# Side-chain changes in a minibinder against the ribonuclease P protein component

The target was the ribonuclease P protein component from Pseudomonadota.

Target sequence: MSQKFPKSARLLNAHDYSQVFNNCSIRAGSTAGTVLALPVSDDRSRLGIIVAKKNVRLATDRNRIKRLVREYFRNHPLSASMSLVFMAKRGAGTLSNADVTGDLDRLWRKLNHKHPQIRFENDQ

Starting minibinder sequence: MEWFEGLTDKEIKDLIKAIEEIYPDGDIELDEKKVKKKAKKYSPKIQKRLIKINRDMQKILDKLQ

This is the structural model for those sequences.
Amino acid sequence: MSQKFPKSARLLNAHDYSQVFNNCSIRAGSTAGTVLALPVSDDRSRLGIIVAKKNVRLATDRNRIKRLVREYFRNHPLSASMSLVFMAKRGAGTLSNADVTGDLDRLWRKLNHKHPQIRFENDQ
Amino acid sequence: MEWFEGLTDKEIKDLIKAIEEIYPDGDIELDEKKVKKKAKKYSPKIQKRLIKINRDMQKILDKLQ
């Protein structure tokens, strides 16, 4: 079984990213990065990751952040299907793995609580 | 952000192909120099659009810092 980020779980092209940027209804921030989320009617969530070289200079740090975000996404299902874009902030490369994961915990809590129309009606 | 506006169906297919070649893992690394270099093999219209997409994403990141 592949440990790779499966194609069915990723935003596939510029159109998909554009849809999130134009239509997202949730924004959640942390030190490591910001997530934009667009609720979808699909049967699964999808993830896009953006890391600017000017924000995270070392390639090893960019790869580490991508891996941590992908692994977190795979292991922590959201309560509703969303298309997500995670965007690493300036300085994210200096954070430890634990700090990045802690930030992802906070982001996921915000995502699960900030969209009441998707969190089912009894979630209030 | 109307990245596909004003493009024919063929141009849209070419743009998507170019994006997949620049970002083969599906993750986006914003690097304007690399995009300009890799875009040179595409038509001028596709080159302009790739650079615009990269710059639009960079602007979003700058606003969200």

Nothing here was measured; all structures and effects on binding are computed predictions.

## Trial 1: Glutamate 29 to valine

In the starting design, the initial reference, Glu29 on the binder's strand formed salt bridges with target Arg62 and Lys66. Valine seemed not to matter for predicted binding and was not kept. It lost both bridges but lay against Arg62, suggesting that those charge pairs contributed little net energy.

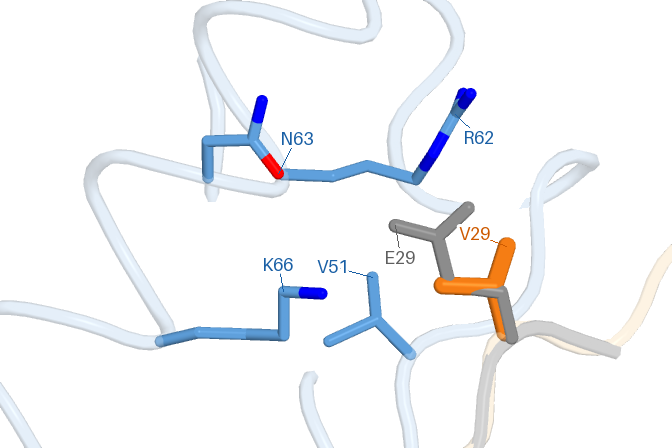
Glutamate 29 (gray) to valine (orange), with target Arg62 and Lys66 (blue). These views use one predicted model apiece and draw its polar contacts as dashes; the discussion ignores those that don't recur across predictions.

## Trial 2: Isoleucine 28 to valine

Binder Ile28 rested on target Tyr17 and Ile50, its backbone paired with Ile49 and Val51. The predicted effect of valine was detrimental. Despite the missing methyl group, every contact survived, leaving the loss unexplained.

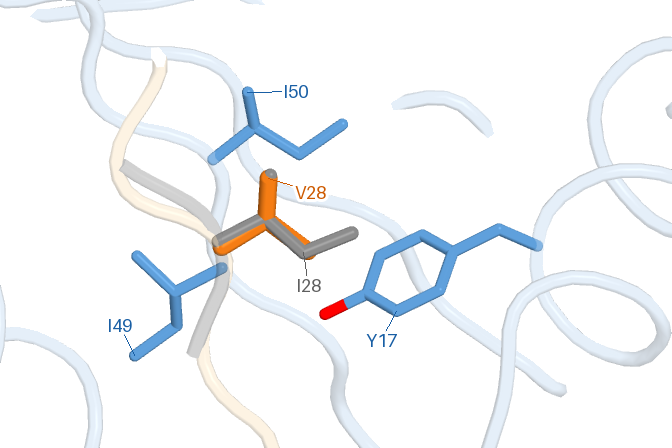
Isoleucine 28 to valine, with target Tyr17, Ile49 and Ile50.

## Trial 3: Aspartate 27 to leucine

Just before the binder's strand, Asp27 touched target Ile49 and Lys66 and formed a salt bridge with Arg70. The leucine variant's interface was predicted to bind far worse. Only the Lys66 contact remained, and binder Leu61 left target Ile50 and Ala52. Leucine probably gave up the charge pair without supplying compensating packing.

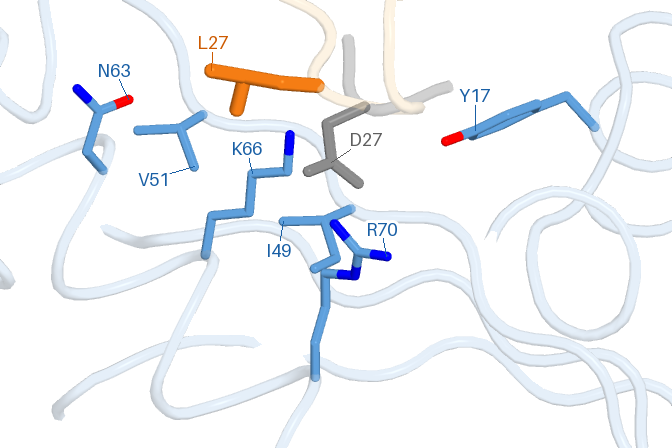
Aspartate 27 to leucine, with target Ile49, Lys66 and Arg70.

## Trial 4: Isoleucine 28 to methionine

Methionine replaced the branched side chain lying on target Tyr17 and Ile50. Compared with the reference, it was predicted to reduce affinity. Backbone pairing and the Tyr17 contact held, but the Ile50 contact went. A flexible, unbranched residue may suit this strand position less well.

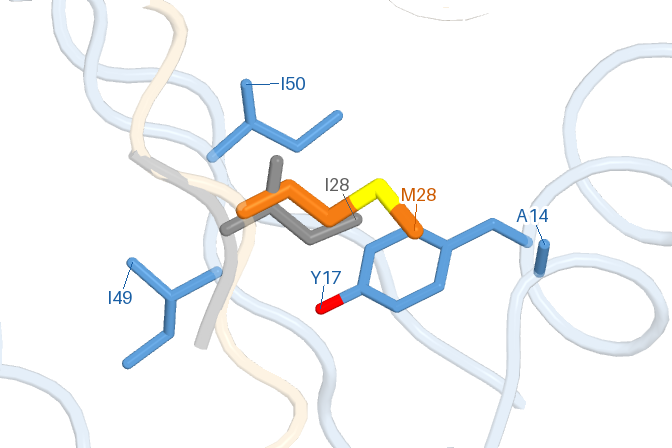
Isoleucine 28 to methionine, with target Tyr17 and Ile50.

## Trial 5: Methionine 1 to glutamine and tryptophan 3 to tyrosine

Binder Met1 touched target Phe21 and made a backbone hydrogen bond to Asn22, while Trp3 covered target Ala14, Tyr17, Ser18 and Phe21. The modelled complex bound far less tightly than the reference. Gln1 bonded instead to target Ser18, and Tyr3 found no lasting partner. The binder's N-terminal loop apparently lost much of its hydrophobic grip, though neither change was isolated.

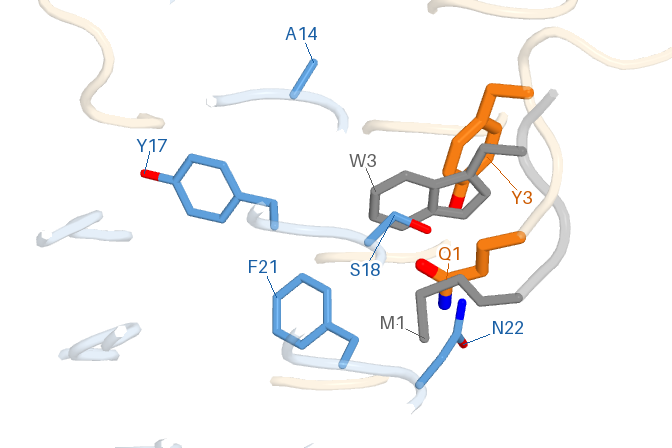
Methionine 1 to glutamine and tryptophan 3 to tyrosine, with target Ser18, Phe21 and Asn22.

## Trial 6: Phenylalanine 4 to leucine and glutamine 65 to arginine

Binder Phe4 sat against target Ala14 and His15, and the terminal Gln65 grazed target Lys89. The outcome was a predicted loss of binding. Arg65 still only brushed Lys89, whereas Leu4 lost Ala14, making the missing ring the likelier, though unproven, cause.

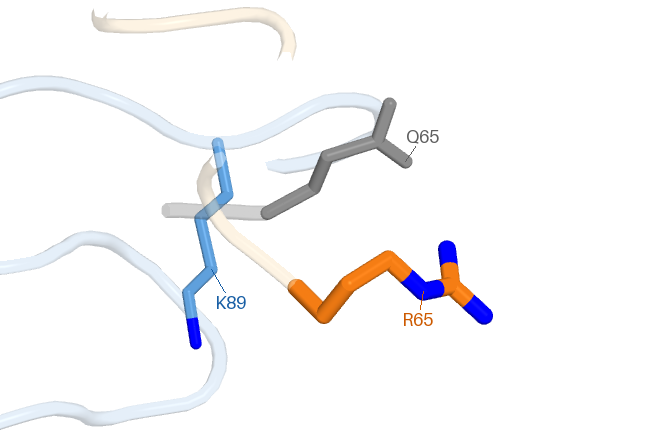
Glutamine 65 to arginine, with target Lys89.

## Trial 7: Tryptophan 3 to phenylalanine

Binder Trp3, which spanned Ala14, Tyr17, Ser18 and Phe21 on the target helix, was now changed alone. Phenylalanine seemed to help predicted binding, and this variant became the reference. It kept all but Ala14, and binder Asp31 gained packing against target Lys53, although several contacts elsewhere disappeared. The smaller ring may have seated more easily, but the contacts offered no clear explanation.

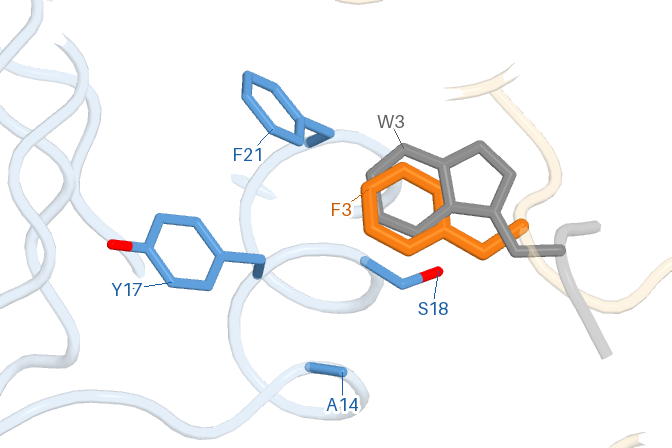
Tryptophan 3 to phenylalanine, with target Ala14, Tyr17, Ser18 and Phe21.

## Trial 8: Isoleucine 60 to tryptophan

Ile60, on the binder's third helix, touched target Phe21. The computed effect of tryptophan was unfavorable. It additionally reached target Leu36 and Met87, but binder Leu61 left target Ile50, and binder Asp62 lost its salt bridge to target Lys54. The bulky indole may have been hard to accommodate.

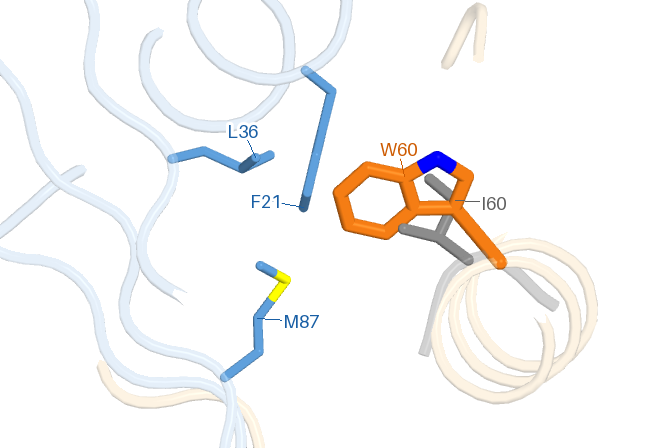
Isoleucine 60 to tryptophan, with target Phe21, Leu36 and Met87.

## Trial 9: Phenylalanine 3 to threonine and isoleucine 28 to tryptophan

Binder Phe3 lay on target Tyr17, Ser18 and Phe21, and binder Ile28 on Tyr17 and Ile50. This variant's interface was predicted to bind worse. Thr3 touched only target Ala14, which Trp28 also reached, and binder Leu30 lost its backbone bonds to target Val51 and Lys53. Either lost aromatic packing or a crowded strand could have been responsible.

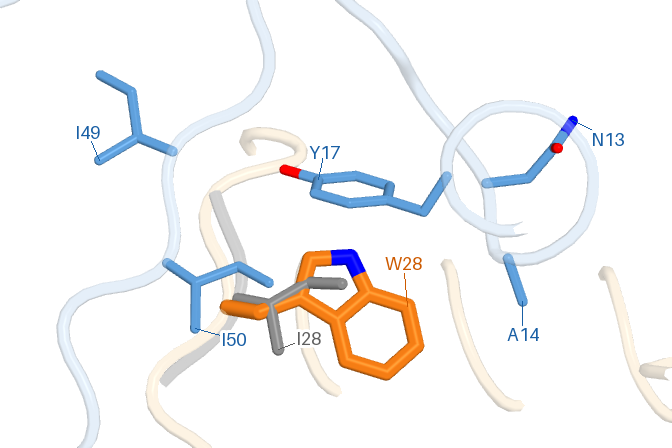
Isoleucine 28 to tryptophan, with target Ala14, Tyr17 and Ile50.

## Trial 10: Isoleucine 60 to tyrosine

Tyrosine replaced the isoleucine beside target Phe21. It was predicted to enhance affinity over the reference and was carried forward. Like tryptophan, it spanned target Phe21, Leu36 and Met87, but it cost no neighboring contacts, and binder Met57 regained target Ile50. A single ring probably filled this hydrophobic patch without crowding it.

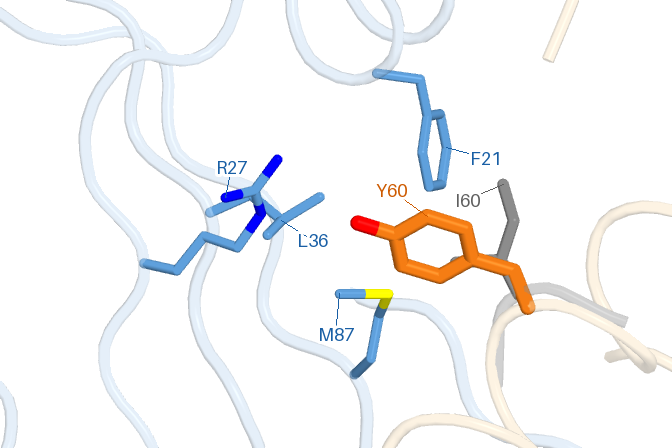
Isoleucine 60 to tyrosine, with target Phe21, Leu36 and Met87.

## Trial 11: Isoleucine 19 to histidine and valine 35 to leucine

Ile19, on the binder's first helix, touched target Ala14; Val35, on its second, had no persistent target contact. The modelled complex bound more tightly than the reference, and both changes were kept. His19 retained Ala14 and Leu35 stayed off the interface, while binder Ile16 and Glu20 engaged target Asn13 and binder Phe3 reached Ala14. The first helix may have settled closer, through either change.

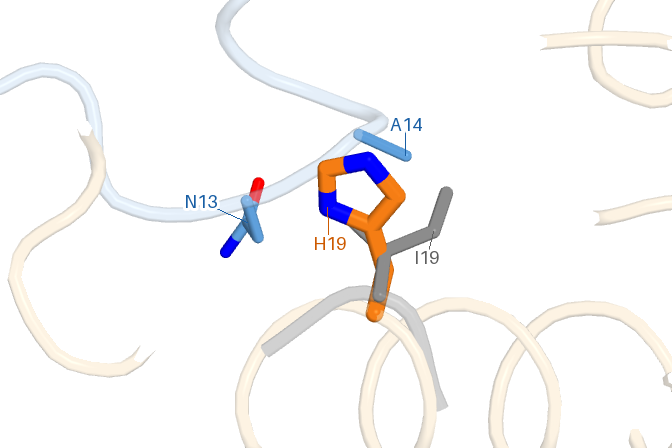
Isoleucine 19 to histidine, with target Asn13 and Ala14.

## Trial 12: Histidine 19 to tyrosine and tyrosine 60 to tryptophan

Binder His19 touched target Ala14, and Tyr60 covered target Phe21, Leu36 and Met87. The predicted outcome was weaker binding. Both replacements kept the same partners, so the contacts gave no reason, although tryptophan had also fared poorly here alone.

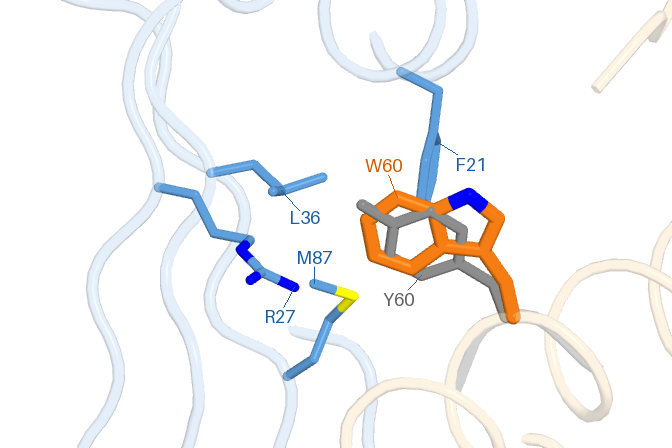
Tyrosine 60 to tryptophan, with target Phe21, Leu36 and Met87.

## Trial 13: Phenylalanine 4 to tyrosine and isoleucine 16 to methionine

Binder Phe4 contacted target Ala14 and His15, and Ile16 met target Asn13. Together the changes seemed to hurt predicted binding. Both new residues touched only His15, with Tyr4 hydrogen-bonding to its backbone, and binder Phe3 left target Tyr17. The new bond apparently did not repay the lost packing.

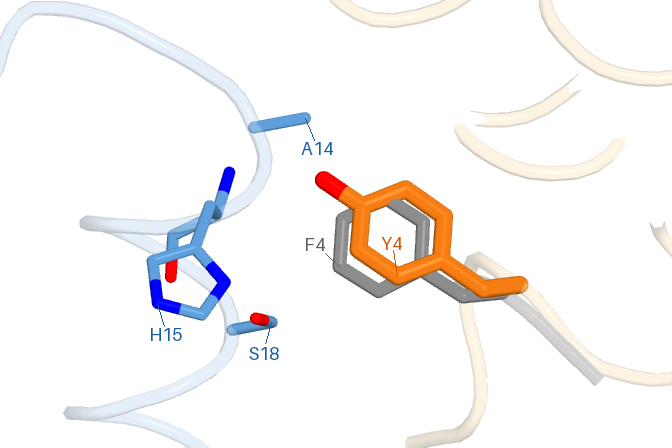
Phenylalanine 4 to tyrosine, with target Ala14 and His15.

## Trial 14: Phenylalanine 4 to histidine

The binder's ring against target Ala14 and His15 was changed alone. The predicted effect was detrimental. His4 held His15 but not Ala14, suggesting that a smaller, more polar ring covered this surface less well.

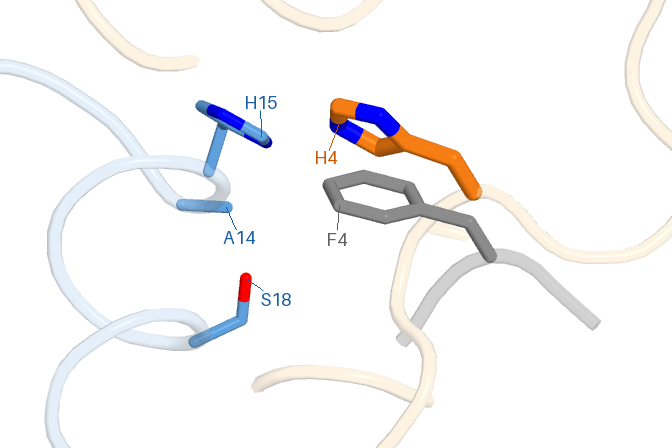
Phenylalanine 4 to histidine, with target Ala14 and His15.

## Trial 15: Aspartate 27 to phenylalanine

Binder Asp27 still touched target Ile49 and Lys66 and paired with Arg70. The phenylalanine variant was predicted to bind about as well, and the reference stayed. The ring lost the salt bridge but lay across target Ile49, Val51, Arg62 and Lys66. Unlike leucine, it probably buried enough surface to compensate.

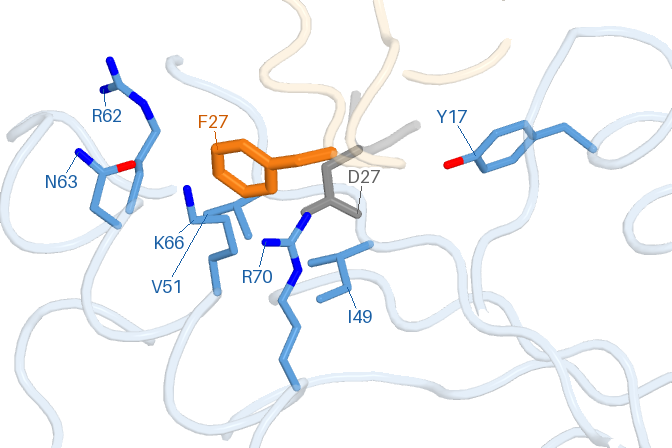
Aspartate 27 to phenylalanine, with target Ile49, Val51, Arg62, Lys66 and Arg70.

## Trial 16: Isoleucine 28 to valine

Valine again replaced the isoleucine on target Tyr17 and Ile50. Against the current reference, it was predicted to preserve affinity, and it was not adopted. Val28 lost Ile50 but kept its backbone pairing, while binder Asp27 gained a hydrogen bond to the target's Ile49 backbone. The cost of this shortening apparently depended on the surrounding design.

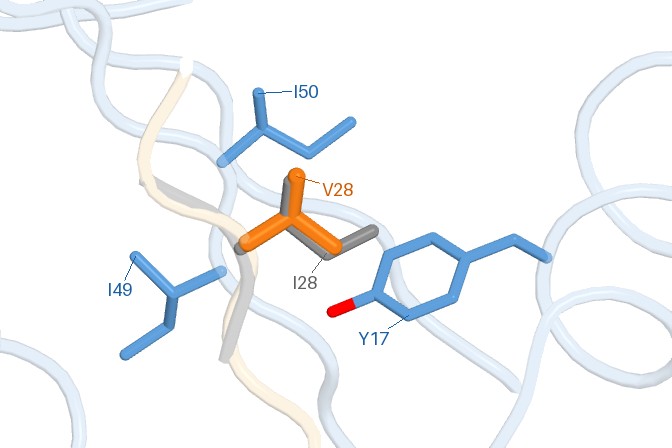
Isoleucine 28 to valine, with target Tyr17, Ile49 and Ile50.

## Trial 17: Glutamate 29 to methionine and leucine 30 to methionine

Binder Glu29 paired with target Arg62 and Lys66; Leu30 rested on target Ile50 and Ala52, with backbone bonds to Val51 and Lys53. The modelled complex bound far less tightly than the reference. Met29 took over Ile50 and Ala52, Met30 had no stable partner, and binder Asp27 lost target Arg70. The strand had probably slipped out of register, though neither change could be blamed alone.

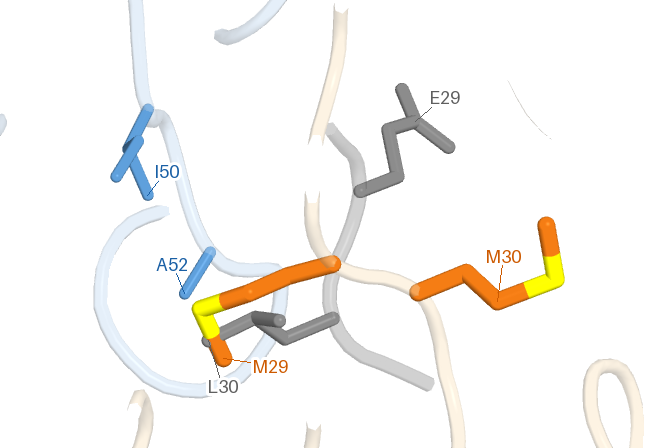
Glutamate 29 and leucine 30 to methionine, with the old binder overlaid on the new pose beside target Ile50 and Ala52.

## Trial 18: Isoleucine 28 to glutamate and aspartate 31 to glutamate

Binder Ile28 lay on target Tyr17 and Ile50, and Asp31 formed a salt bridge with target Lys53. The outcome was a loss of predicted binding. Both glutamates kept those partners, but binder Leu30 lost its backbone bond to target Val51. Placing a charge on the hydrophobic patch was a plausible cause, untested on its own.

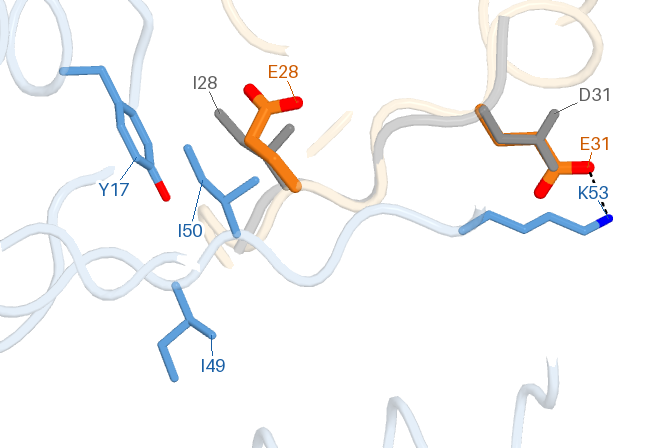
Isoleucine 28 and aspartate 31 to glutamate, with target Tyr17, Ile50 and Lys53.

## Trial 19: Phenylalanine 4 to valine

Valine replaced the ring contacting target Ala14 and His15. The change seemed to hurt binding in the prediction. Val4 made no lasting contact, and binder Phe3 came off target Phe21. Valine was probably too short to anchor the loop.

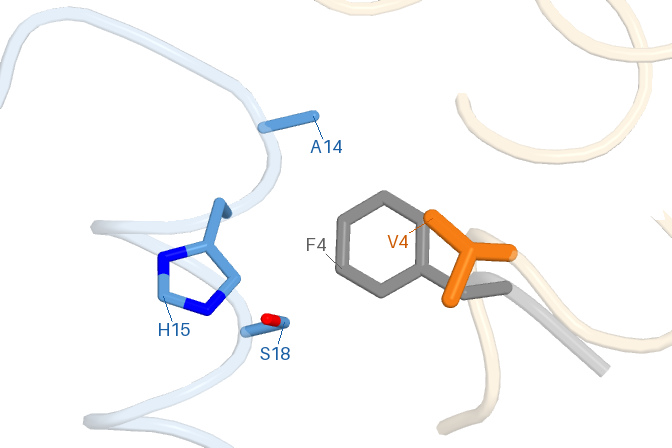
Phenylalanine 4 to valine, with target Ala14 and His15.

## The resulting design

The best design, from trial 11, combined tryptophan 3 to phenylalanine, isoleucine 19 to histidine, valine 35 to leucine and isoleucine 60 to tyrosine. It was predicted to bind far better than the start, with a confidently modelled interface.

Final sequence: MEFFEGLTDKEIKDLIKAHEEIYPDGDIELDEKKLKKKAKKYSPKIQKRLIKINRDMQKYLDKLQ

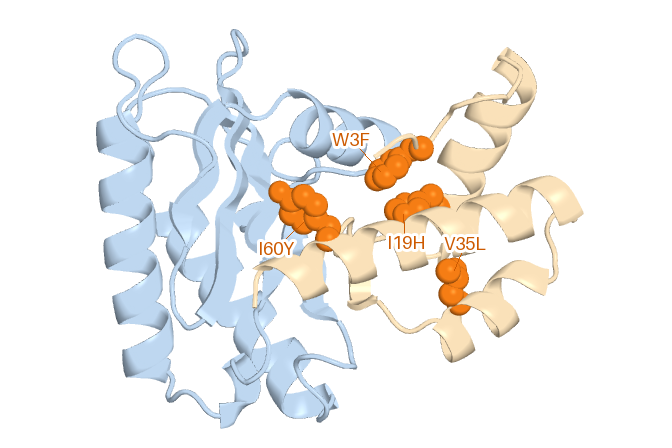
The final complex, with the target pale blue, the binder pale orange and side chains that differ from the start as orange spheres.

## What this target wants from a binder

The predictions favored a binder strand paired in register with target Ile49, Val51 and Lys53, carrying branched hydrophobic side chains at positions 28 and 30. Isoleucine was the safest choice at 28, while the charge at 29 was dispensable. Position 27 accepted either aspartate, paired with target Arg70, or a broadly packing phenylalanine, but not leucine.

Against the target helix from Ala14 to Phe21, the predictions favored phenylalanines at binder positions 3 and 4. Tyrosine at 60 best covered target Phe21, Leu36 and Met87, and binder His19 and Leu35 helped as a pair. The predictions argued against replacing Phe4, using tryptophan at 60 or methionine at 28, and any combination that loosened the N-terminal loop or disrupted the strand's backbone pairing.